Biochemist: The target is the inhibitor I9 domain of Pen ch 18.0101, a subtilisin-like serine protease from Penicillium rubens: SYIVVFKKHVDPSSASAHQSWLQEVHTAHTGRMELKKRSLFGFDFEAFMGLKHTFHIAGSLLGYAGHFHEDVIEQIRRHPDVDYIEKDSEVRTM

The starting binder is an antibody Fv, numbered sequentially along each chain: VH: QVQLVQSGAEVKKPGASVKVSCKASGYNFTDGEMNWVRQATGQGLEWMGWINAKSGRTGYAQKFQGRVTMTRNTSISTAYMELSSLRSEDTAVYYCARVLEDDDGNYDVYWGQGTTVTVSS VL: QSVLTQPPSVSAAPGQKVTISCSGSSSNIGDLLVSWYQQLPGTAPKLLIYDNNKRASGIPDRFSGSKSGTSATLGITGLQTGDEADYYCGTFDYSGGIRHVFGGGTKLTVL

Modelled complex:
């Protein structure tokens, strides 16, 4: 699991664009990795969804947590709105 | 004993919709996906999509996106496939299919008996 | 037109061996796993081979599967008249979104 933290003052529009981008990247990558393991019919590869929680203060998104493949994490790390990423053995709530 | 029993044959006019049911027994219905595959007379197999029986999430082949809706009713272990705006090219046998893993980790696929849908003017 | 190409038909005598090919691309067979199905006349398909070379439950070892590059092959030895059927390969494809695709099918005649 990973915790991803945005840079200070990332505005709501940029945060929304980041989440849309994240969904696209995660879905594409996770789907390909799961496809390499199976030959039979379509399956719900999105059941392996990474995004679990978002963190807000005063309505502003500070970051998010989830389970992401290493290749997806490297793309997240390079994103200009990301301040840092912390690896965690379990997604924390609260 | 795993069994998938589909609804009976349908005759439809172009522009209509059809909804095929697939009732499952002999396994835990919510533990995986139901797939739909069709086959026009004398033609090959064509995958249409899947539905996650537990969550209701779906994934459709791009060809059918916008015309197909897959649903399920977990209380009666039944999956449904609805195809709208029917054309003569939709005339086919429609199958539900379920991938299951046995206790030894080997896979098999169980199929319904097929539902013939005829679209004619 | 099928994304996966199979010969329309093959034939061989009882007791002989036959192979059925399935040609794809790097976005399917080249990178992903292959399954094979038998469809006897008037019946639903039946899984023979999954994950390239694993036999489904109850499938005799005279059925085998393999792949090389962007092509897959189903092998059937000791042909029996009961093997007359249509045979389909299947795999995932990610060239235009994630989907499952089948080959066009091969009719096997046992002469």
């Amino acid at each position: 699991s990973y915790i991803v933290v945005f840079k200070k003052h990332v505005d709501p529009s940029s945060a929304s664009a980041h989440q849309s981008w994240l969904q696209e990247v995660h879905t594409a990558h996770t789907g390909r990795m799961e496809l390499k393991k199976r030959s039979l019919f379509g399956f719900d590869f999105e059941a392996f969804m990474g995004l679990k929680h978002t963190f807000h203060i005063a309505g502003s998104l500070l970051g998010y947590a989830g389970h992401f493949h290493e290749d997806v994490i490297e793309q997240i790390r390079r994103h200009p709105d990301v301040d840092y990423i912390e690896k965690d053995s379990e997604v924390r709530t609260m | 004993q795993v069994q998938l029993v589909q609804s009976g044959a349908e005759v439809k006019k172009p522009g209509a919709s059809v909804k095929v049911s697939c009732k499952a027994s002999g396994y835990n219905f919510t533990d995986g996906e139901m797939n739909w595959v069709r086959q026009a007379t004398g033609q090959g197999l064509e995958w249409m999509g899947w539905i996650n029986a537990k969550s209701g999430r779906t994934g459709y082949a791009q060809k059918f996106q916008g015309r197909v809706t897959m649903t399920r009713n977990t209380s009666i272990s039944t999956a449904y496939m609805e195809l709208s705006s029917l054309r003569s090219e939709d005339t086919a046998v429609y199958y539900c299919a379920r991938v299951l893993e046995d206790d030894d980790g080997n896979y098999d696929v169980y199929w319904g008996q097929g539902t013939t849908v005829t679209v004619s003017s | 037109q099928s994304v996966l190409t199979q010969p329309p038909s093959v034939s061989a005598a009882p007791g002989q061996k036959v192979t059925i090919s399935c040609s794809g691309s790097s976005s399917n067979i080249g990178d992903l796993l292959v399954s094979w199905y038998q469809q006897l006349p008037g019946t639903a398909p039946k899984l023979l081979i999954y994950d390239n070379n694993k036999r489904a439950s109850g499938i005799p070892d005279r059925f085998s599967g393999s792949k090389s590059g962007t092509s897959a092959t189903l092998g059937i030895t000791g042909l029996q008249t009961g093997d007359e059927a249509d045979y389909y390969c299947g795999t995932f494809d990610y060239s235009g979104g994630i989907r499952h695709v089948f080959g066009g099918g091969t009719k096997l005649t046992v002469l």

Where is the site?

Structural biologist: It spans helices, a loop and nearby strand residues. Every structure and binding effect here is a computed estimate, presumably sensible but unmeasured. I call binder residues heavy or light; all others are the target's.

Biochemist: The first step combines heavy p.Asn52Ser and p.Arg57Phe in CDR-H2. What happens?

Structural biologist: The starting antibody has no reliable placement, so its contacts are unknown. The pair is predicted to bind better and becomes the running best. Heavy Ser52 touches Phe45 and hydrogen-bonds to Glu46. Heavy Phe57 nestles among Gln19, Leu22, Phe45, Leu51, Thr54 and Tyr64, a largely hydrophobic patch that probably suits a ring.

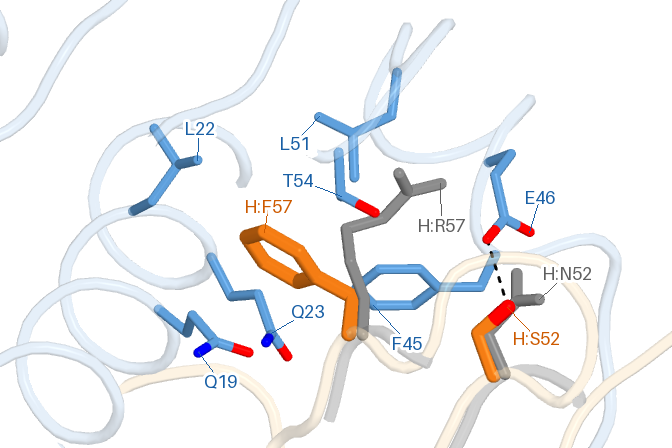
Heavy p.Asn52Ser and p.Arg57Phe near Gln19, Phe45 and Glu46, with old side chains gray, new ones orange and target residues blue. Here and below, any dashes link polar atoms that lie close in one sampled model; the text goes by what most predictions agree on, which may be fewer bonds.

Biochemist: What about reverting just one, with heavy p.Phe57Arg?

Structural biologist: That takes the ring out of its patch. Predicted binding is far worse, with no dependable pose. Heavy Ser52 alone is therefore insufficient, and the phenylalanine stays.

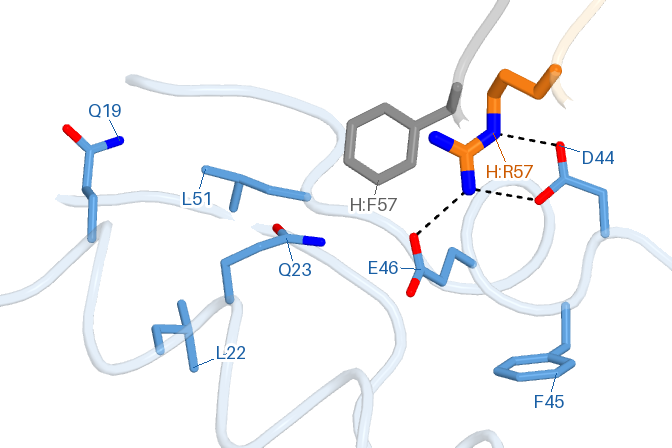
Heavy p.Phe57Arg near Gln19, Leu22 and Phe45.

Biochemist: And light p.Phe92Arg, in CDR-L3?

Structural biologist: This phenylalanine lies against Leu35, Ser39, Leu40, Phe41 and Phe43. The calculation disfavors the substitution. Arginine keeps Leu35 and Phe43 and hydrogen-bonds to the Leu40 and Gly42 backbone, but perhaps pays for burying its charge.

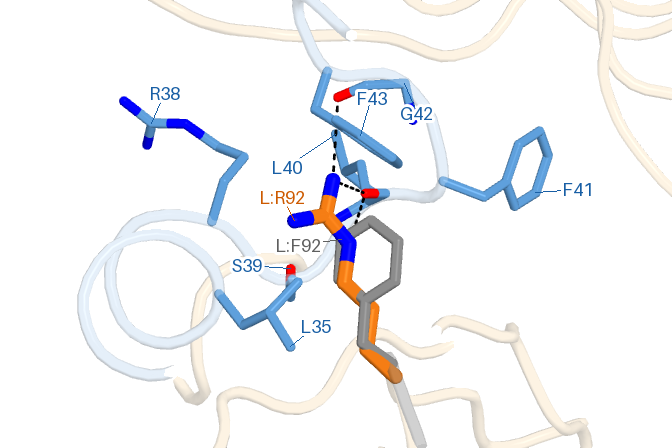
Light p.Phe92Arg beside Leu35, Leu40, Phe41 and Phe43.

Biochemist: How does light p.Ser35His fare, in CDR-L1?

Structural biologist: The serine only grazes Ser39 and Leu40. The variant is predicted to bind more weakly and is dropped. Histidine presses against both and bonds to the Leu40 backbone, while contacts shift elsewhere, including heavy Phe57 leaving Leu22. Added bulk may nudge the whole interface.

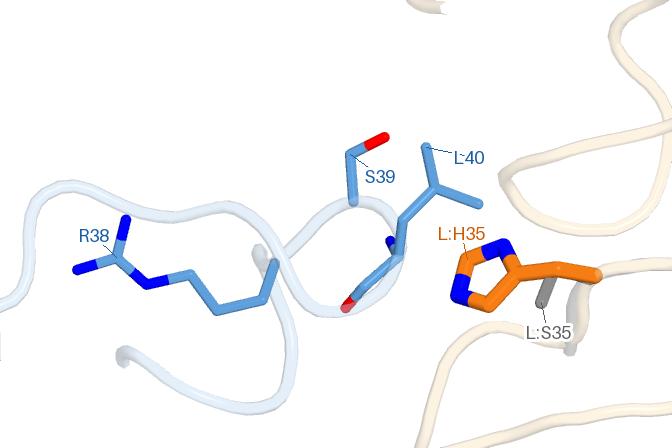
Light p.Ser35His beside Arg38, Ser39 and Leu40.

Biochemist: What does heavy p.Phe57Gln do?

Structural biologist: It replaces the ring lying against Phe45, Leu51 and Tyr64, and is strongly disfavored by the calculation. No convincing pose remains. Glutamine is neutral, so arginine's charge was probably not the only problem.

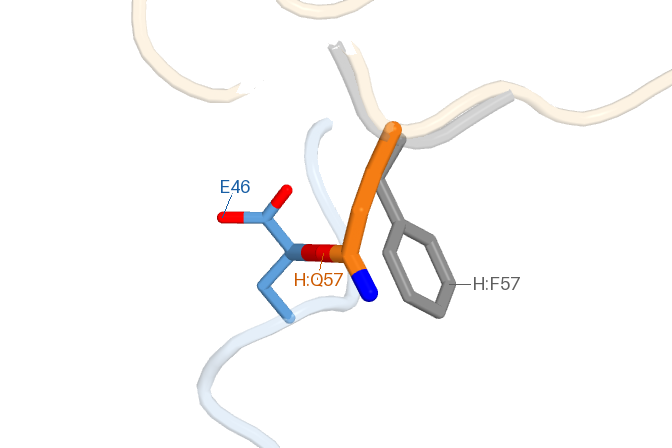
Heavy p.Phe57Gln, shown with Glu46.

Biochemist: Suppose heavy p.Glu33Asn comes with light p.Ile98Leu?

Structural biologist: Heavy Glu33, in CDR-H1, touches Phe43 and Phe45 and bonds to their backbone, but sits near the likewise negative Glu46. Light Ile98, in CDR-L3, meets Gln23, Thr27 and Phe48. This design is predicted to bind more tightly and becomes the running best. Heavy Asn33 touches Phe45, while light Leu98 meets Thr27, Leu35 and Phe48. Relieved repulsion and a different hydrophobic fit are both plausible, but cannot be separated.

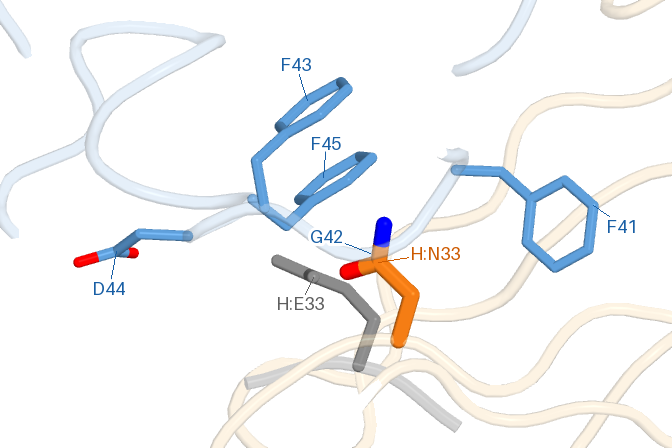
Heavy p.Glu33Asn beside Phe41, Phe43 and Phe45.

Biochemist: And light p.Tyr94Ala with light p.His100Tyr?

Structural biologist: These CDR-L3 residues touch Arg32 and Phe41, respectively. Predicted binding is about the same, so neither substitution is kept. Both contacts persist, and light Asp31 gains a salt bridge to Arg32, but heavy Trp50 leaves Phe41. Gains and losses may cancel.

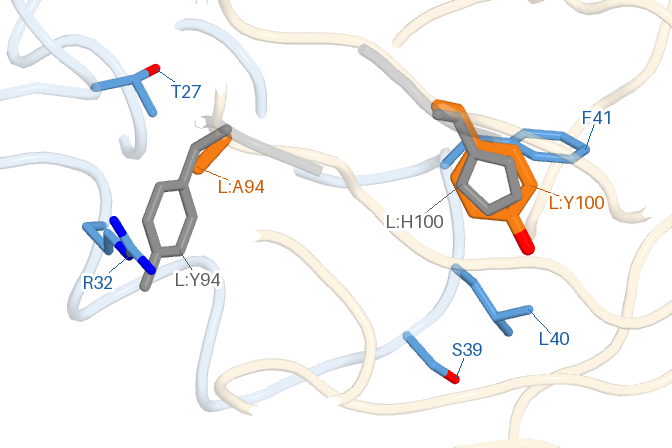
Light p.Tyr94Ala and p.His100Tyr near Arg32, Ser39 and Phe41.

Biochemist: What comes of light p.Phe92Leu?

Structural biologist: The ring there rests on Leu35 and the loop around Phe41. With leucine, the antibody is predicted to bind far more weakly and cannot be placed reliably. Hydrophobicity alone seems insufficient; reach or shape may matter.

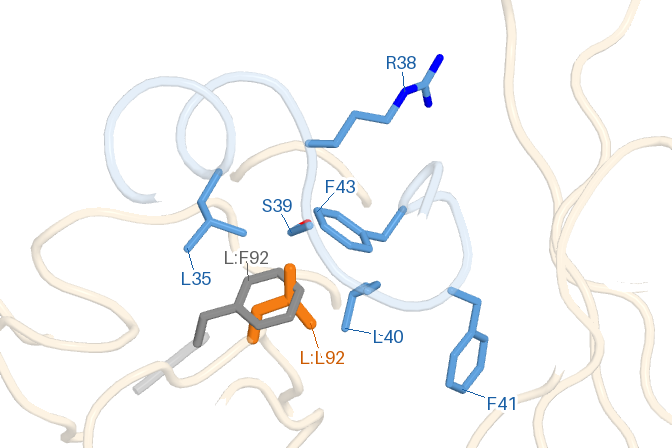
Light p.Phe92Leu near Leu35, Phe41 and Phe43.

Biochemist: And heavy p.Phe57Asn?

Structural biologist: In the running best, this ring contacts Gln19, Phe45, Leu51, Thr54 and Tyr64. Asparagine is predicted to bind far worse, leaving no trustworthy pose. A short polar amide presumably cannot cover that patch.

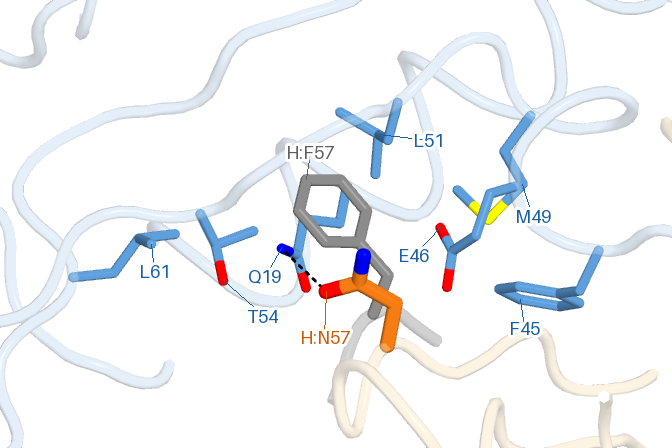
Heavy p.Phe57Asn near Phe45, Leu51 and Thr54.

Biochemist: What if heavy p.Phe57Arg accompanies light p.His100Tyr?

Structural biologist: The phenylalanine occupies that same patch, and the histidine touches Phe41. The calculation strongly disfavors the pair, and the placement becomes uncertain. Arginine did this alone, so we learn little about the tyrosine.

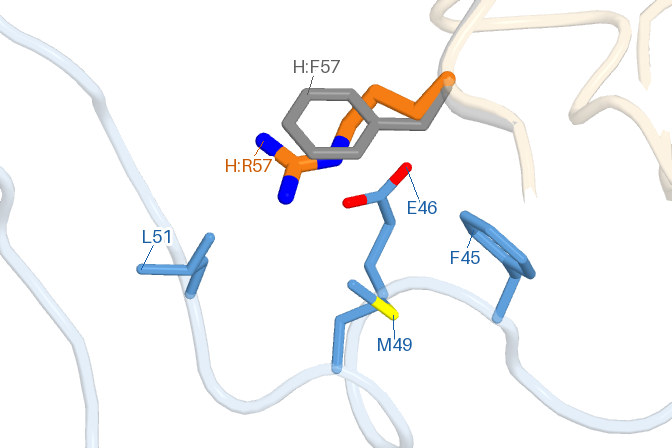
Heavy p.Phe57Arg with Phe45, Glu46 and Leu51.

Biochemist: How about heavy p.Phe57Ile?

Structural biologist: Again the ring reaching Leu51 and Tyr64 is replaced. The variant is predicted to bind worse, though less drastically than the polar ones. Isoleucine holds Gln19, Phe45 and Thr54 but misses Leu51 and Tyr64, suggesting suitable chemistry with too little size.

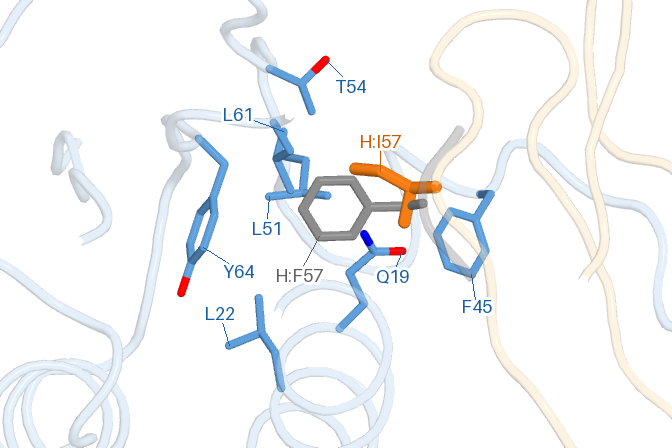
Heavy p.Phe57Ile among Gln19, Phe45, Leu51 and Tyr64.

Biochemist: What follows from heavy p.Lys54His plus light p.Phe92Lys?

Structural biologist: Heavy Lys54, in CDR-H2, leans on Glu46, and light Phe92 on Leu35 and the loop. The calculation finds little difference, and the running best stands. Heavy His54 only brushes Glu46 and Lys52. Light Lys92 retains Leu35 and Phe43 and bonds to the backbone of Arg38, Leu40 and Gly42. Those bonds may compensate for the ring, though the partner substitution could also contribute.

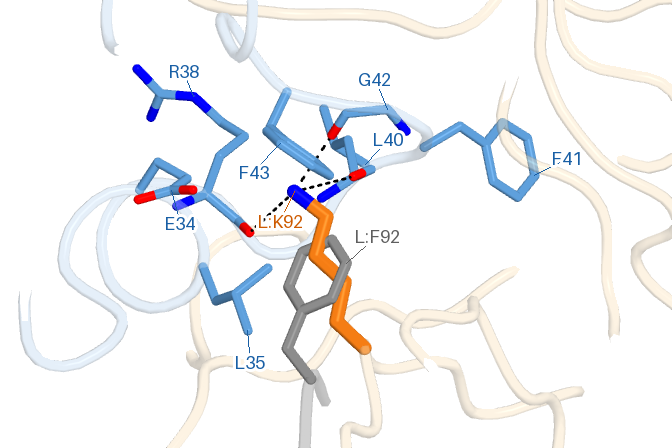
Light p.Phe92Lys beside Leu35, Arg38, Leu40 and Gly42.

Biochemist: And light p.Phe92Tyr?

Structural biologist: This adds a hydroxyl to the ring lying against that loop. It is predicted to bind more weakly, so phenylalanine stays. Tyrosine keeps most contacts and bonds to the Leu40 backbone, but heavy Asn33 and heavy Ser52 lose Phe45. Accommodating the hydroxyl may displace the loop.

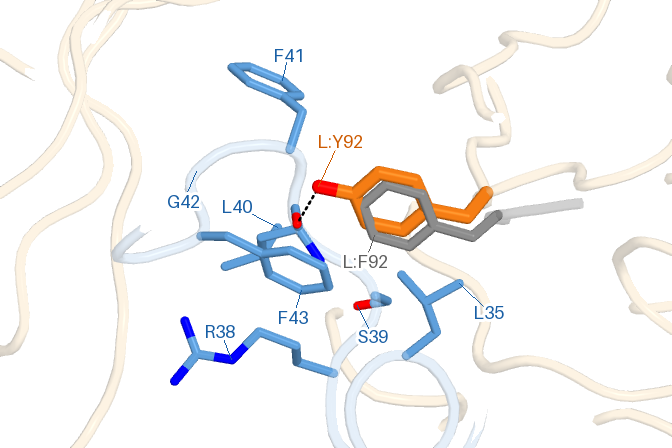
Light p.Phe92Tyr beside Leu35, Leu40, Phe41 and Phe43.

Biochemist: What does light p.Tyr94Ile bring?

Structural biologist: The tyrosine lies against Arg32. Isoleucine is favored by the calculation and joins the running best. It still touches Arg32, which now forms a salt bridge with light Asp31. A smaller neighbor may allow that pairing, but the alanine-containing design had it too without improving, so the bridge is an incomplete explanation.

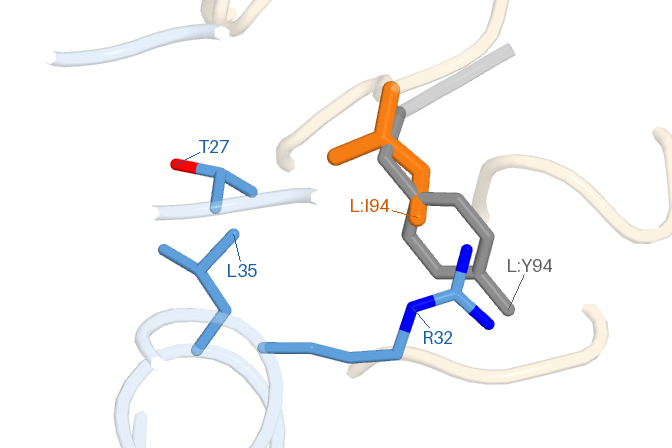
Light p.Tyr94Ile near Thr27, Arg32 and Leu35.

Biochemist: And light p.His100Tyr by itself?

Structural biologist: The histidine contacts Phe41. This design is predicted to bind slightly more tightly and is carried forward. Tyrosine keeps that contact and adds a hydrogen bond to the Ser39 backbone, a likely gain, perhaps partly offset by light Phe102 leaving Phe41.

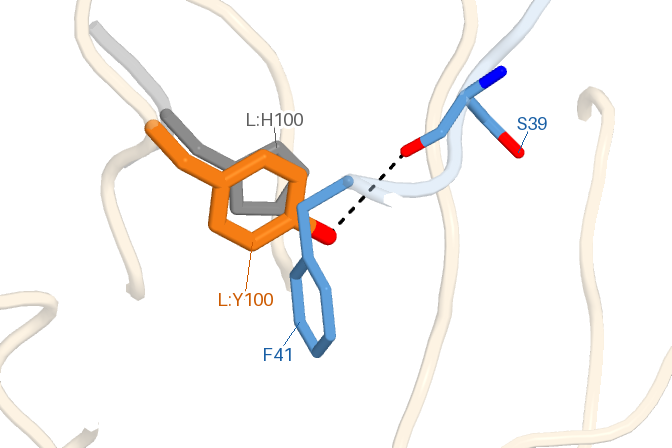
Light p.His100Tyr beside Ser39 and Phe41.

Biochemist: Which design is best overall?

Structural biologist: That one, carrying heavy p.Glu33Asn, p.Asn52Ser and p.Arg57Phe with light p.Tyr94Ile, p.Ile98Leu and p.His100Tyr: VH: QVQLVQSGAEVKKPGASVKVSCKASGYNFTDGNMNWVRQATGQGLEWMGWISAKSGFTGYAQKFQGRVTMTRNTSISTAYMELSSLRSEDTAVYYCARVLEDDDGNYDVYWGQGTTVTVSS VL: QSVLTQPPSVSAAPGQKVTISCSGSSSNIGDLLVSWYQQLPGTAPKLLIYDNNKRASGIPDRFSGSKSGTSATLGITGLQTGDEADYYCGTFDISGGLRYVFGGGTKLTVL

It is predicted to bind far better than the start, with moderate confidence in the interface.

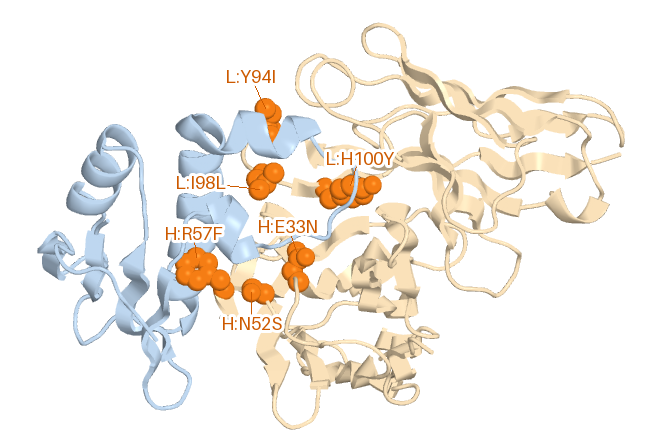
The whole final complex, target pale blue and binder pale orange, with side chains differing from the start as orange spheres.

Biochemist: So what does this target want from a binder?

Structural biologist: The predictions favor two phenylalanine anchors: heavy Phe57 in the patch around Phe45, Leu51 and Tyr64, and light Phe92 against Leu35, Leu40, Phe41 and Phe43. Only lysine roughly matches the latter, and only alongside another substitution. Both chains surround Leu40 and Phe41 with nonpolar groups, including heavy Trp50, heavy Val99 and light Tyr100.

Around these, the calculations prefer isoleucine at light 94 and, as a pair, neutral asparagine at heavy 33 with leucine at light 98. Heavy Ser52 supplies a hydrogen bond to Glu46, though its own benefit is untested. They disfavor polar or smaller residues at heavy 57, leucine, arginine or tyrosine at light 92, and histidine's bulk at light 35. An added hydrogen bond does not by itself promise better predicted binding.